The target is a Helicobacter protein that contains a sulfatase N-terminal domain. The site is a patch of helices and loops where aromatic side chains lie among charged ones, and the starting minibinder, 94 residues long, met it with two helices.

Target sequence: MAPEARTESVFTTLLNFSDYENRQIPWYQQMNLIDTMKMAGYKTLWFSNQEKISVWGNKHSALAARADLAYWTQLKNSTTDMYDGKLLDLFEKHKKNLGKKNLIVFHLEGSHFDYKSRYPLGFKKFYADNIPTQNLHTTKNSDLQKVADYINSITYTDAVLDEIFHLFNDSDSIVFYLSDHAQDIFETDGSIGHRCSNYGVDIPFMIFVSDTFKKLHPQKVQAIQSALNKPFMTDDFIQSLLPLIGITTQDNISSKNIFSPHFDTHRKRIYCKERDYDALKYPNTGHK

Starting binder: MPSKEEKKQALIKEFKEGAEDLIDLFVEYGGEDAVDELLEDLDMIIWYLKKKLKAVGIDDLREALDAVTKYMIAELKKEGLYKIAEEVYEKYLG

Here is the predicted structure of the unmutated complex.
């Protein structure tokens, strides 16, 4: 679950030690994942399929600037659509620059609106007439096609992720997939947007472990499997990641590490400043 | 190769561009609930500018900080964001 519905707000906690409990300290003054991994001897690489803007022009560009190497598929004001699959080509071009230990960030465009522009034509598998509608607050065909295009974009993202997983399966590797937040797609009202609702903050979080990682680290695999269904917020992601890969810092808090037996399963999941996620219920709209 | 003065001017330009992009994104996509985020990100600009100036050996930060802050205020005023511009002025120049 994401602590905020807006992309820029989620980056303030996802890739650094900023969380709800220490929110009085500005995010840019907190230790970040990129700097921490560099200090631990990792080569850090950032690959982005988002529009390249100035380094300080948003939070993710400022974080990417901390990496040893950073690459973009497209320049500011590009008129050429670039599908997330282009990140694979960009990685192949620059993979000679990997070190022995690497942090690699793939920053996808993902399912950002306009959804029909996020996937190549061969992934247009859903249309207004073949999608589930029971939880939607709209019956307009044009709105239903936007939902279909969103599903098509997710289908394409899944294919790109599968290729990324295959790139690392023969090395000692672990891959985390997180969306920075979800979209509320006609599920709360008759609109689309990043908003503070349970549909807007309920994000996918996936862990892929390579075959080599499974062979070398069976106890870590067990810890990952035991962490399934724990109540987790992405603002503490770094607290779980660093101990898993054997990195200890003065900022580590074992009660925030989902892989630790000391993990606090009673932490309230506060989002959008003051909302309690566990107090919300998904609406049952019953559109039949 | 680049002198300290050339590095200072390059940093001023870099952070002016960052401030311009932050303000442009706020105008294009922001709303009332994003004002605190914009103010925090403008504070980030000043904080990192100080850090980078010190890292290249510049001890007198005043000229660079004033140049970037005045640019922020000018860009905010051009976009009609007068209350935000006043807050920036009071914090860094007032």
């Amino acid at each position: 679950m994401a602590p905020e519905a807006r992309t820029e707000s989620v980056f303030t906690t996802l890739l650094n030690f900023s969380d709800y409990e220490n929110r009085q300290i500005p995010w840019y003054q907190q230790m970040n994942l990129i700097d921490t991994m560099k200090m631990a001897g990792y080569k850090t690489l950032w690959f982005s399929n988002q529009e390249k803007i100035s380094v300080w022009g948003n939070k993710h560009s400022a974080l990417a600037a901390r990496a040893d190497l950073a690459y973009w598929t497209q320049l500011k004001n590009s008129t050429t659509d670039m599908y997330d699959g282009k990140l694979l080509d960009l990685f192949e071009k620059h993979k000679k620059n990997l070190g022995k230990k690497n942090l690699i960030v793939f920053h996808l465009e993902g399912s950002h609106f306009d959804y029909k522009s996020r996937y190549p034509l061969g992934f247009k598998k859903f249309y207004a007439d073949n999608i589930p509608t029971q939880n939607l607050h709209t019956t307009k065909n044009s709105d239903l096609q936007k939902v279909a295009d969103y599903i098509n974009s997710i289908t394409y993202t899944d294919a790109v992720l599968d290729e990324i997983f295959h790139l690392f399966n023969d090395s000692d590797s672990i891959v985390f997939y997180l969306s920075d937040h979800a979209q509320d797609i006609f599920e709360t009202d008759g609109s689309i947007g990043h908003r503070c609702s349970n549909y807007g903050v309920d994000i996918p979080f996936m862990i892929f472990v390579s075959d080599t990682f499974k062979k070398l680290h069976p106890q870590k695999v067990q810890a990952i499997q035991s962490a399934l269904n724990k109540p987790f917020m992405t603002d503490d992601f770094i607290q779980s990641l660093l101990p898993l890969i054997g990195i200890t810092t003065q900022d580590n808090i074992s009660s925030k590490n989902i892989f630790s037996p000391h993990f606090d399963t009673h932490r309230k999941r506060i989002y959008c400043k003051e909302r309690d996620y566990d107090a919300l219920k998904y609406p049952n709209t019953g559109h039949k | 190769m680049p002198s300290k003065e050339e590095k200072k001017q390059a940093l001023i330009k870099e952070f002016k561009e960052g401030a311009e992009d932050l303000i442009d994104l706020f105008v294009e996509y922001g709303g009332e609930d994003a004002v605190d985020e914009l103010l925090e990100d403008l504070d980030m600009i000043i904080w990192y500018l100080k850090k980078k100036l010190k890292a290249v050996g510049i001890d007198d930060l005043r000229e660079a900080l004033d140049a970037v802050t005045k640019y922020m205020i000018a860009e905010l005023k051009k976009e009609g964001l007068y209350k935000i511009a006043e807050e920036v002025y009071e914090k860094y120049l007032g």

The binder's first helix ran along the target's Ile53 to Gly57 loop, while its second reached the target's Trp27, Tyr28 and Lys59. Both touched the target's Trp56. All structures and binding effects here were computed, not measured. Each design was compared with its parent, the best design up to that point.

The first design changed aspartate 41 to tryptophan in the second helix, and the predicted effect was strongly negative. Asp41 had formed a salt bridge with the target's Lys59. With tryptophan there, the binder could not be placed reliably, perhaps because this polar spot had no room for a large ring.

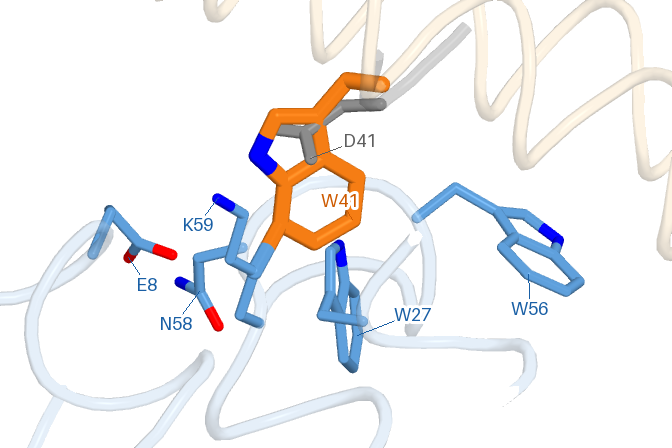
Aspartate 41 to tryptophan, with the old side chain in gray, the new one in orange, and target residues including Trp56 and Lys59 in blue. The close-ups each come from a single predicted structure, whose polar contacts are dashed; the text follows the consensus of the predictions, so the two can differ.

Changing leucine 22 to serine, in the first helix, had a large positive predicted effect. Both side chains rested against the target's Gly57, but contacts around them changed. The binder's Leu25 gained the target's Asn58, and its Glu40 formed a salt bridge with the target's Lys59. Less favorably, binder Asp21 left Gly57, and binder Glu37 approached the target's like-charged Glu8. A smaller residue may have let the helix settle better against the loop. This design became the parent.

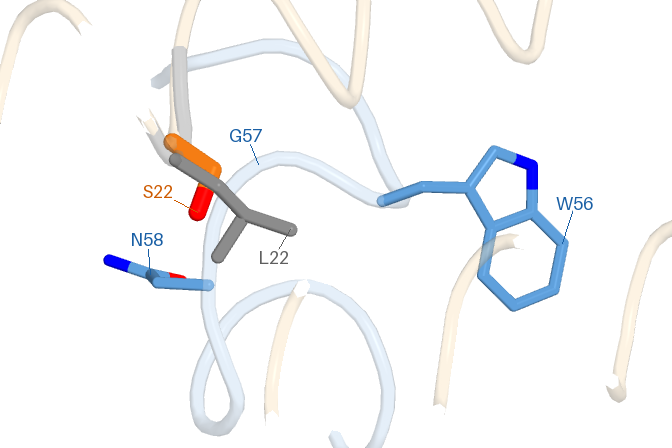
Leucine 22 to serine, beside the target's Trp56, Gly57 and Asn58.

Next came glutamate 40 to aspartate, with an essentially neutral predicted effect. The shorter acid kept the salt bridge to the target's Lys59 and hydrogen-bonded to the target's Trp27 instead of packing against it. Either acid seemed to serve, and Glu40 stayed.

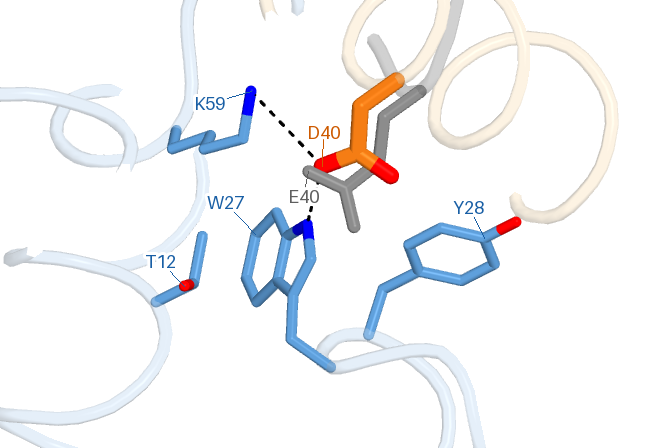
Glutamate 40 to aspartate, near the target's Trp27, Tyr28 and Lys59.

Further along the second helix, tryptophan 47 to tyrosine also left the prediction about level. Both rings lay against the target's Tyr28 and Gln29, suggesting that the smaller aromatic covered this surface adequately. The parent was retained.

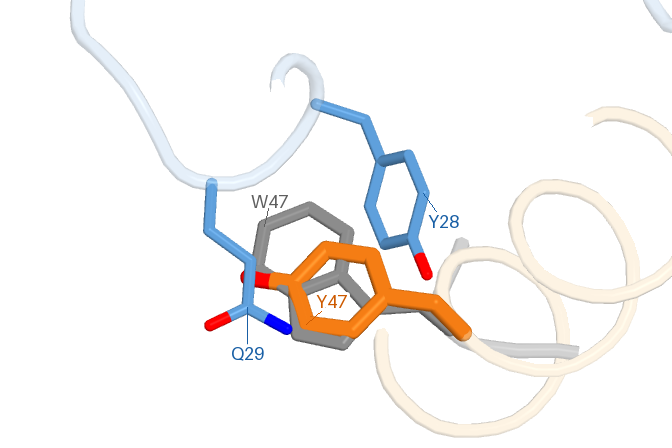
Tryptophan 47 to tyrosine, with the target's Tyr28 and Gln29.

For methionine 44 to phenylalanine, the predicted effect was sharply negative. Met44 nestled among the target's Trp27, Tyr28, Trp56 and Ala62, and phenylalanine touched the same residues, so the contacts alone did not explain the loss. Possibly a flexible chain fitted this hollow in a way that a rigid ring could not.

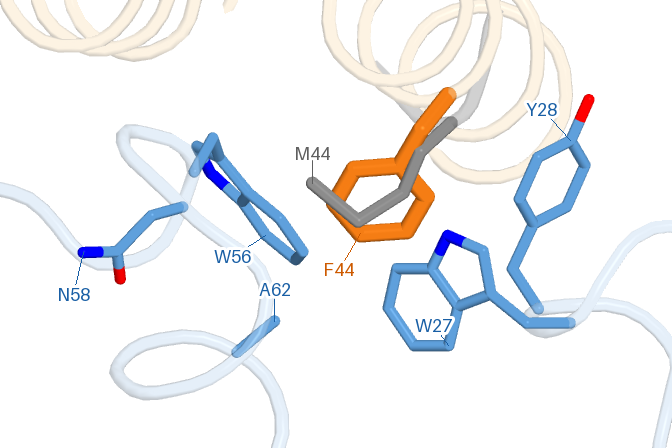
Methionine 44 to phenylalanine, among the target's Trp27, Tyr28, Trp56 and Ala62.

Another design paired glutamate 40 to arginine with aspartate 41 to leucine, and its predicted effect was strongly negative. Both acids had formed salt bridges with the target's Lys59. Arg40 only grazed the target's Tyr28, while Leu41 leaned on Asn58 and Lys59 with no charge to offer. The binder shifted, and its Leu25 lost hold of Asn58. Leaving the lysine without these partners was a plausible cost, though neither change was tested alone.

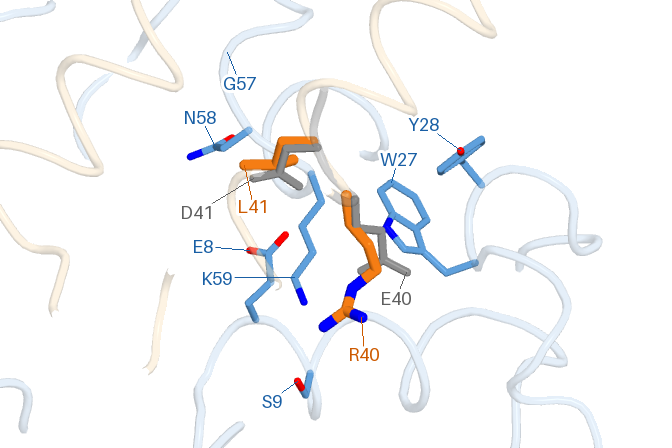
Glutamate 40 to arginine and aspartate 41 to leucine, near the target's Tyr28, Asn58 and Lys59.

Glycine 18 to alanine, together with alanine 34 to aspartate, had a negative predicted effect. Gly18, in the first helix, had skimmed the target's Ser54, Trp56 and Gly57. The added methyl group pressed on Trp56, and the binder's Glu17 lost its backbone hydrogen bond to Ser54. In the second helix, Asp34 turned a faint contact with the target's Arg6 into a salt bridge. Despite these new contacts, the pair was not kept.

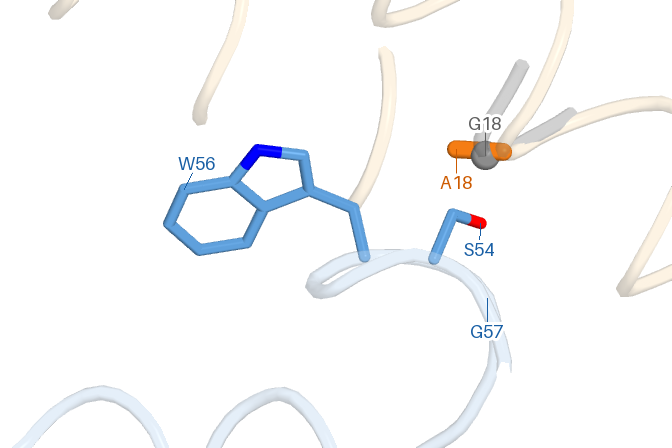
Glycine 18 to alanine, facing the target's Ser54, Trp56 and Gly57.

With glycine 18 to asparagine, the predicted effect was heavily negative. Where glycine had sat lightly against the target's loop, asparagine left no dependable bound arrangement to inspect. The helix may pass too close to the loop here to admit a side chain.

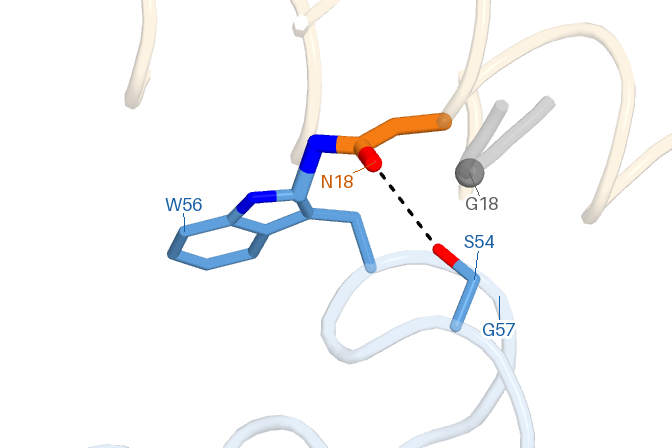
Glycine 18 to asparagine, with the target's Ser54, Trp56 and Gly57.

The next design combined glutamate 28 to arginine with aspartate 41 to asparagine, and the predicted effect was positive. Glu28, in the first helix, had no consistent partner, whereas Arg28 formed a salt bridge with the target's Glu51. Asp41 had paired with the target's Lys59 but also sat near its negatively charged Glu8. Neutral Asn41 gave up both the attraction and the repulsion, and hydrogen-bonded to the backbone of the target's Trp56 and Gly57. Either change or both could account for the gain. They joined Ser22 in the new parent.

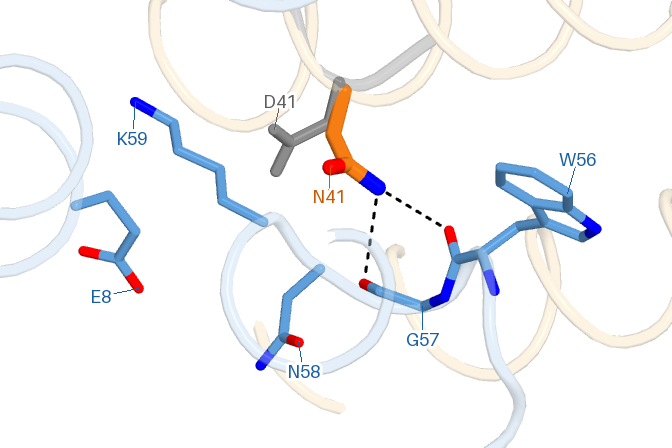
Aspartate 41 to asparagine, among the target's Glu8, Trp56, Gly57 and Lys59.

Changing tyrosine 48 to phenylalanine made little predicted difference. With or without its hydroxyl, this second-helix ring packed against the target's Tyr28 and Trp56, so the ring itself probably did the work. Tyr48 remained.

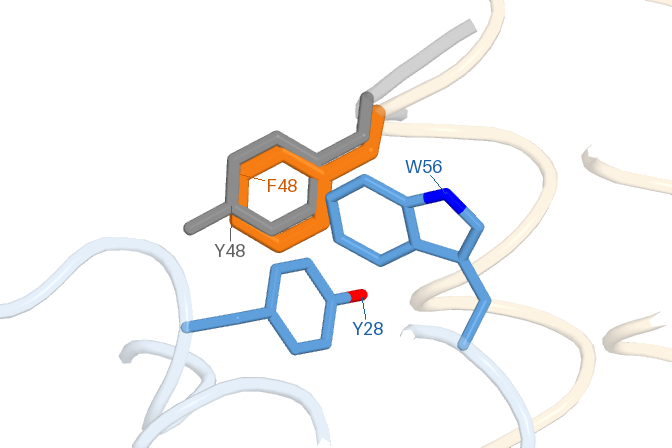
Tyrosine 48 to phenylalanine, beside the target's Tyr28 and Trp56.

Two acids traded lengths in aspartate 33 to glutamate and glutamate 37 to aspartate, for a roughly neutral predicted effect. Glu33 kept a backbone hydrogen bond to the target's Arg6 and added packing against it. Asp37 preserved the salt bridge to Arg6, while gaining another to the target's Lys59 and a hydrogen bond to its Ser9. The binder shifted as well. Such polar contacts compete with water, which may be why they brought no net benefit, and the parent stood.

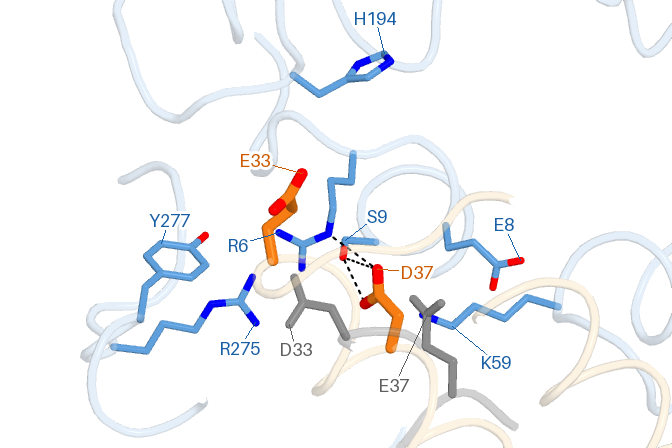
Aspartate 33 to glutamate and glutamate 37 to aspartate, near the target's Arg6, Glu8, Ser9 and Lys59.

Asparagine 41 to tryptophan, combined with methionine 44 to isoleucine, had a large negative predicted effect. The parent's residues had supplied hydrogen bonds to the target's loop and packing in its aromatic hollow, and their replacements gave no trustworthy model of the complex. Tryptophan at 41 had already fared badly alone, so isoleucine's share of the loss was unclear.

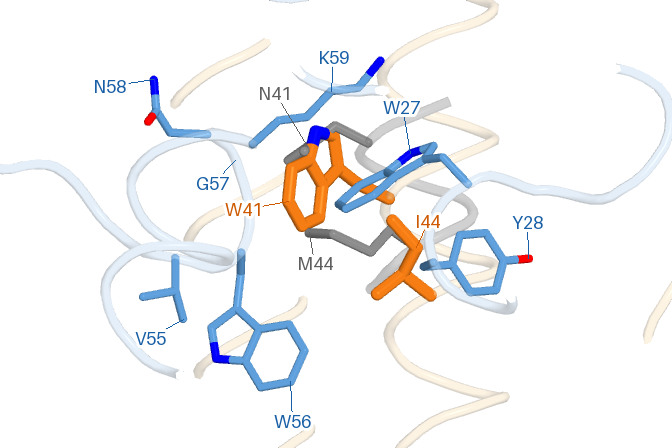
Asparagine 41 to tryptophan and methionine 44 to isoleucine, with the target's Trp27, Tyr28, Trp56 and Gly57.

When the change was methionine 44 to lysine, the predicted effect was again strongly negative. Lysine still reached the target's Trp27 and Tyr28, but no longer Trp56 or Ala62. The binder moved, and its Glu17 and Asp21 each lost a hydrogen bond to the target's Ser54. Flexibility alone seemed insufficient, probably because a charged tip is costly to bury among nonpolar groups.

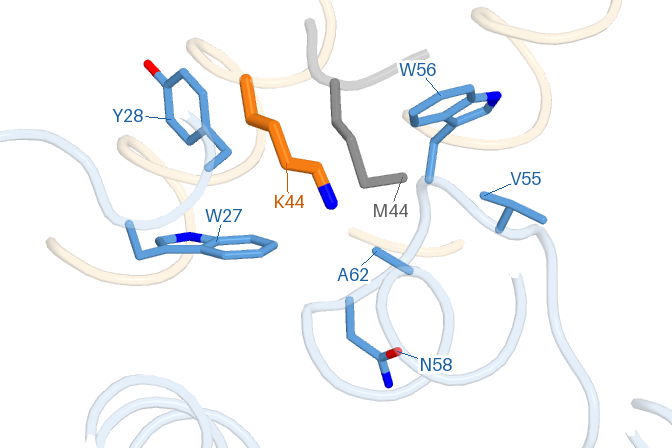
Methionine 44 to lysine, among the target's Trp27, Tyr28, Trp56 and Ala62.

Aspartate 33 to glutamine came out about neutral in the prediction. The backbone hydrogen bond to the target's Arg6 faded to a glancing contact, the binder shifted, and its Tyr48 parted from the target's Tyr28. Those contacts appeared dispensable, but the change offered no advantage and was not carried forward.

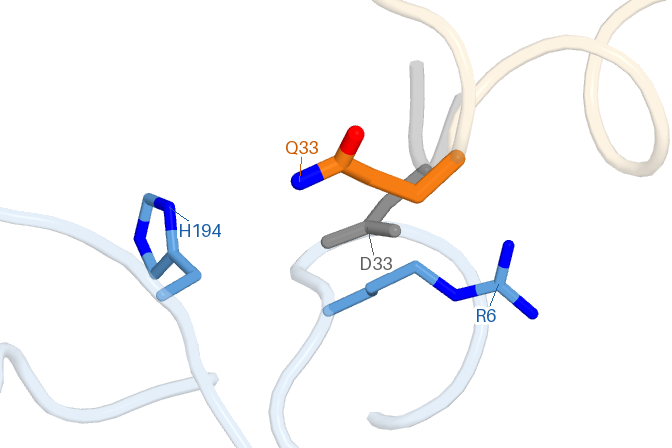
Aspartate 33 to glutamine, near the target's Arg6 and His194.

Glycine 18 to alanine, this time alone, had a strongly negative predicted effect. As before, a light touch on the loop became packing against the target's Trp56, and the binder's Glu17 lost its backbone hydrogen bond to the target's Ser54. A new hydrogen bond from binder Asn41 to target Glu8 did not compensate. Even a methyl group seemed enough to disturb the close approach of helix and loop.

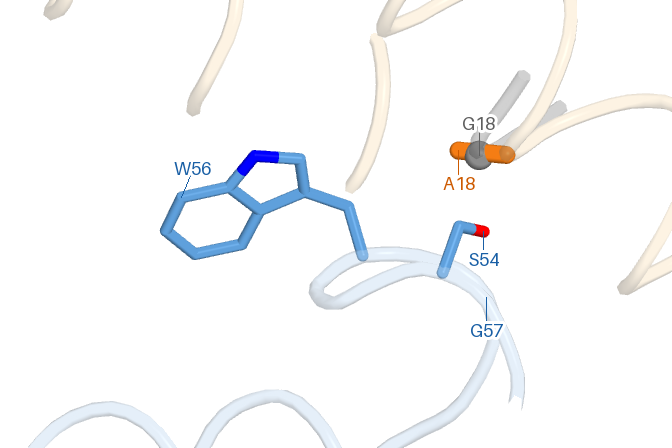
Glycine 18 to alanine, beside the target's Ser54, Trp56 and Gly57.

The best design overall carried leucine 22 to serine, glutamate 28 to arginine and aspartate 41 to asparagine. Relative to the start, the predicted effect was strongly positive, and the interface was modelled with confidence.

Its sequence: MPSKEEKKQALIKEFKEGAEDSIDLFVRYGGEDAVDELLENLDMIIWYLKKKLKAVGIDDLREALDAVTKYMIAELKKEGLYKIAEEVYEKYLG

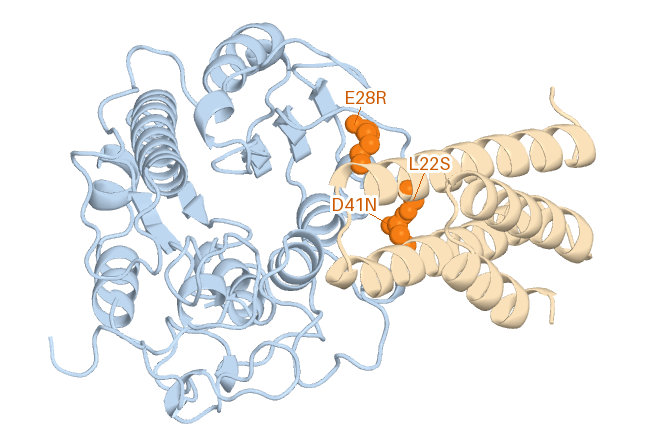
The whole final complex, with the target in pale blue, the binder in pale orange, and the changed side chains Ser22, Arg28 and Asn41 as orange spheres.

Against this target, the predictions favored a first helix that stayed small where it faced the target's Ser54 to Gly57 loop, with glycine at 18 and serine rather than leucine at 22. On the second helix, they favored flexible, nonpolar methionine at 44 for the aromatic hollow, and either acid at 40 for the target's Lys59. Position 41 suited a compact polar residue, with asparagine doing best in company with arginine at 28, opposite the target's Glu51. Positions 47 and 48 accepted the alternative aromatic rings tried, and 33 and 37 tolerated similar polar residues. The binder's Glu14, Phe15 and Lys52 also lay against the target's Trp56, and its Asp21 linked the target's Ser54 and Lys76, though these positions were never varied.

The predictions argued against adding a side chain at 18, putting tryptophan at 41, placing phenylalanine or lysine at 44, or replacing the acids at 40 and 41 with arginine and leucine together. Extra contacts alone did not ensure better predicted binding, and a close, uncrowded fit around the target's Trp56 appeared to matter most.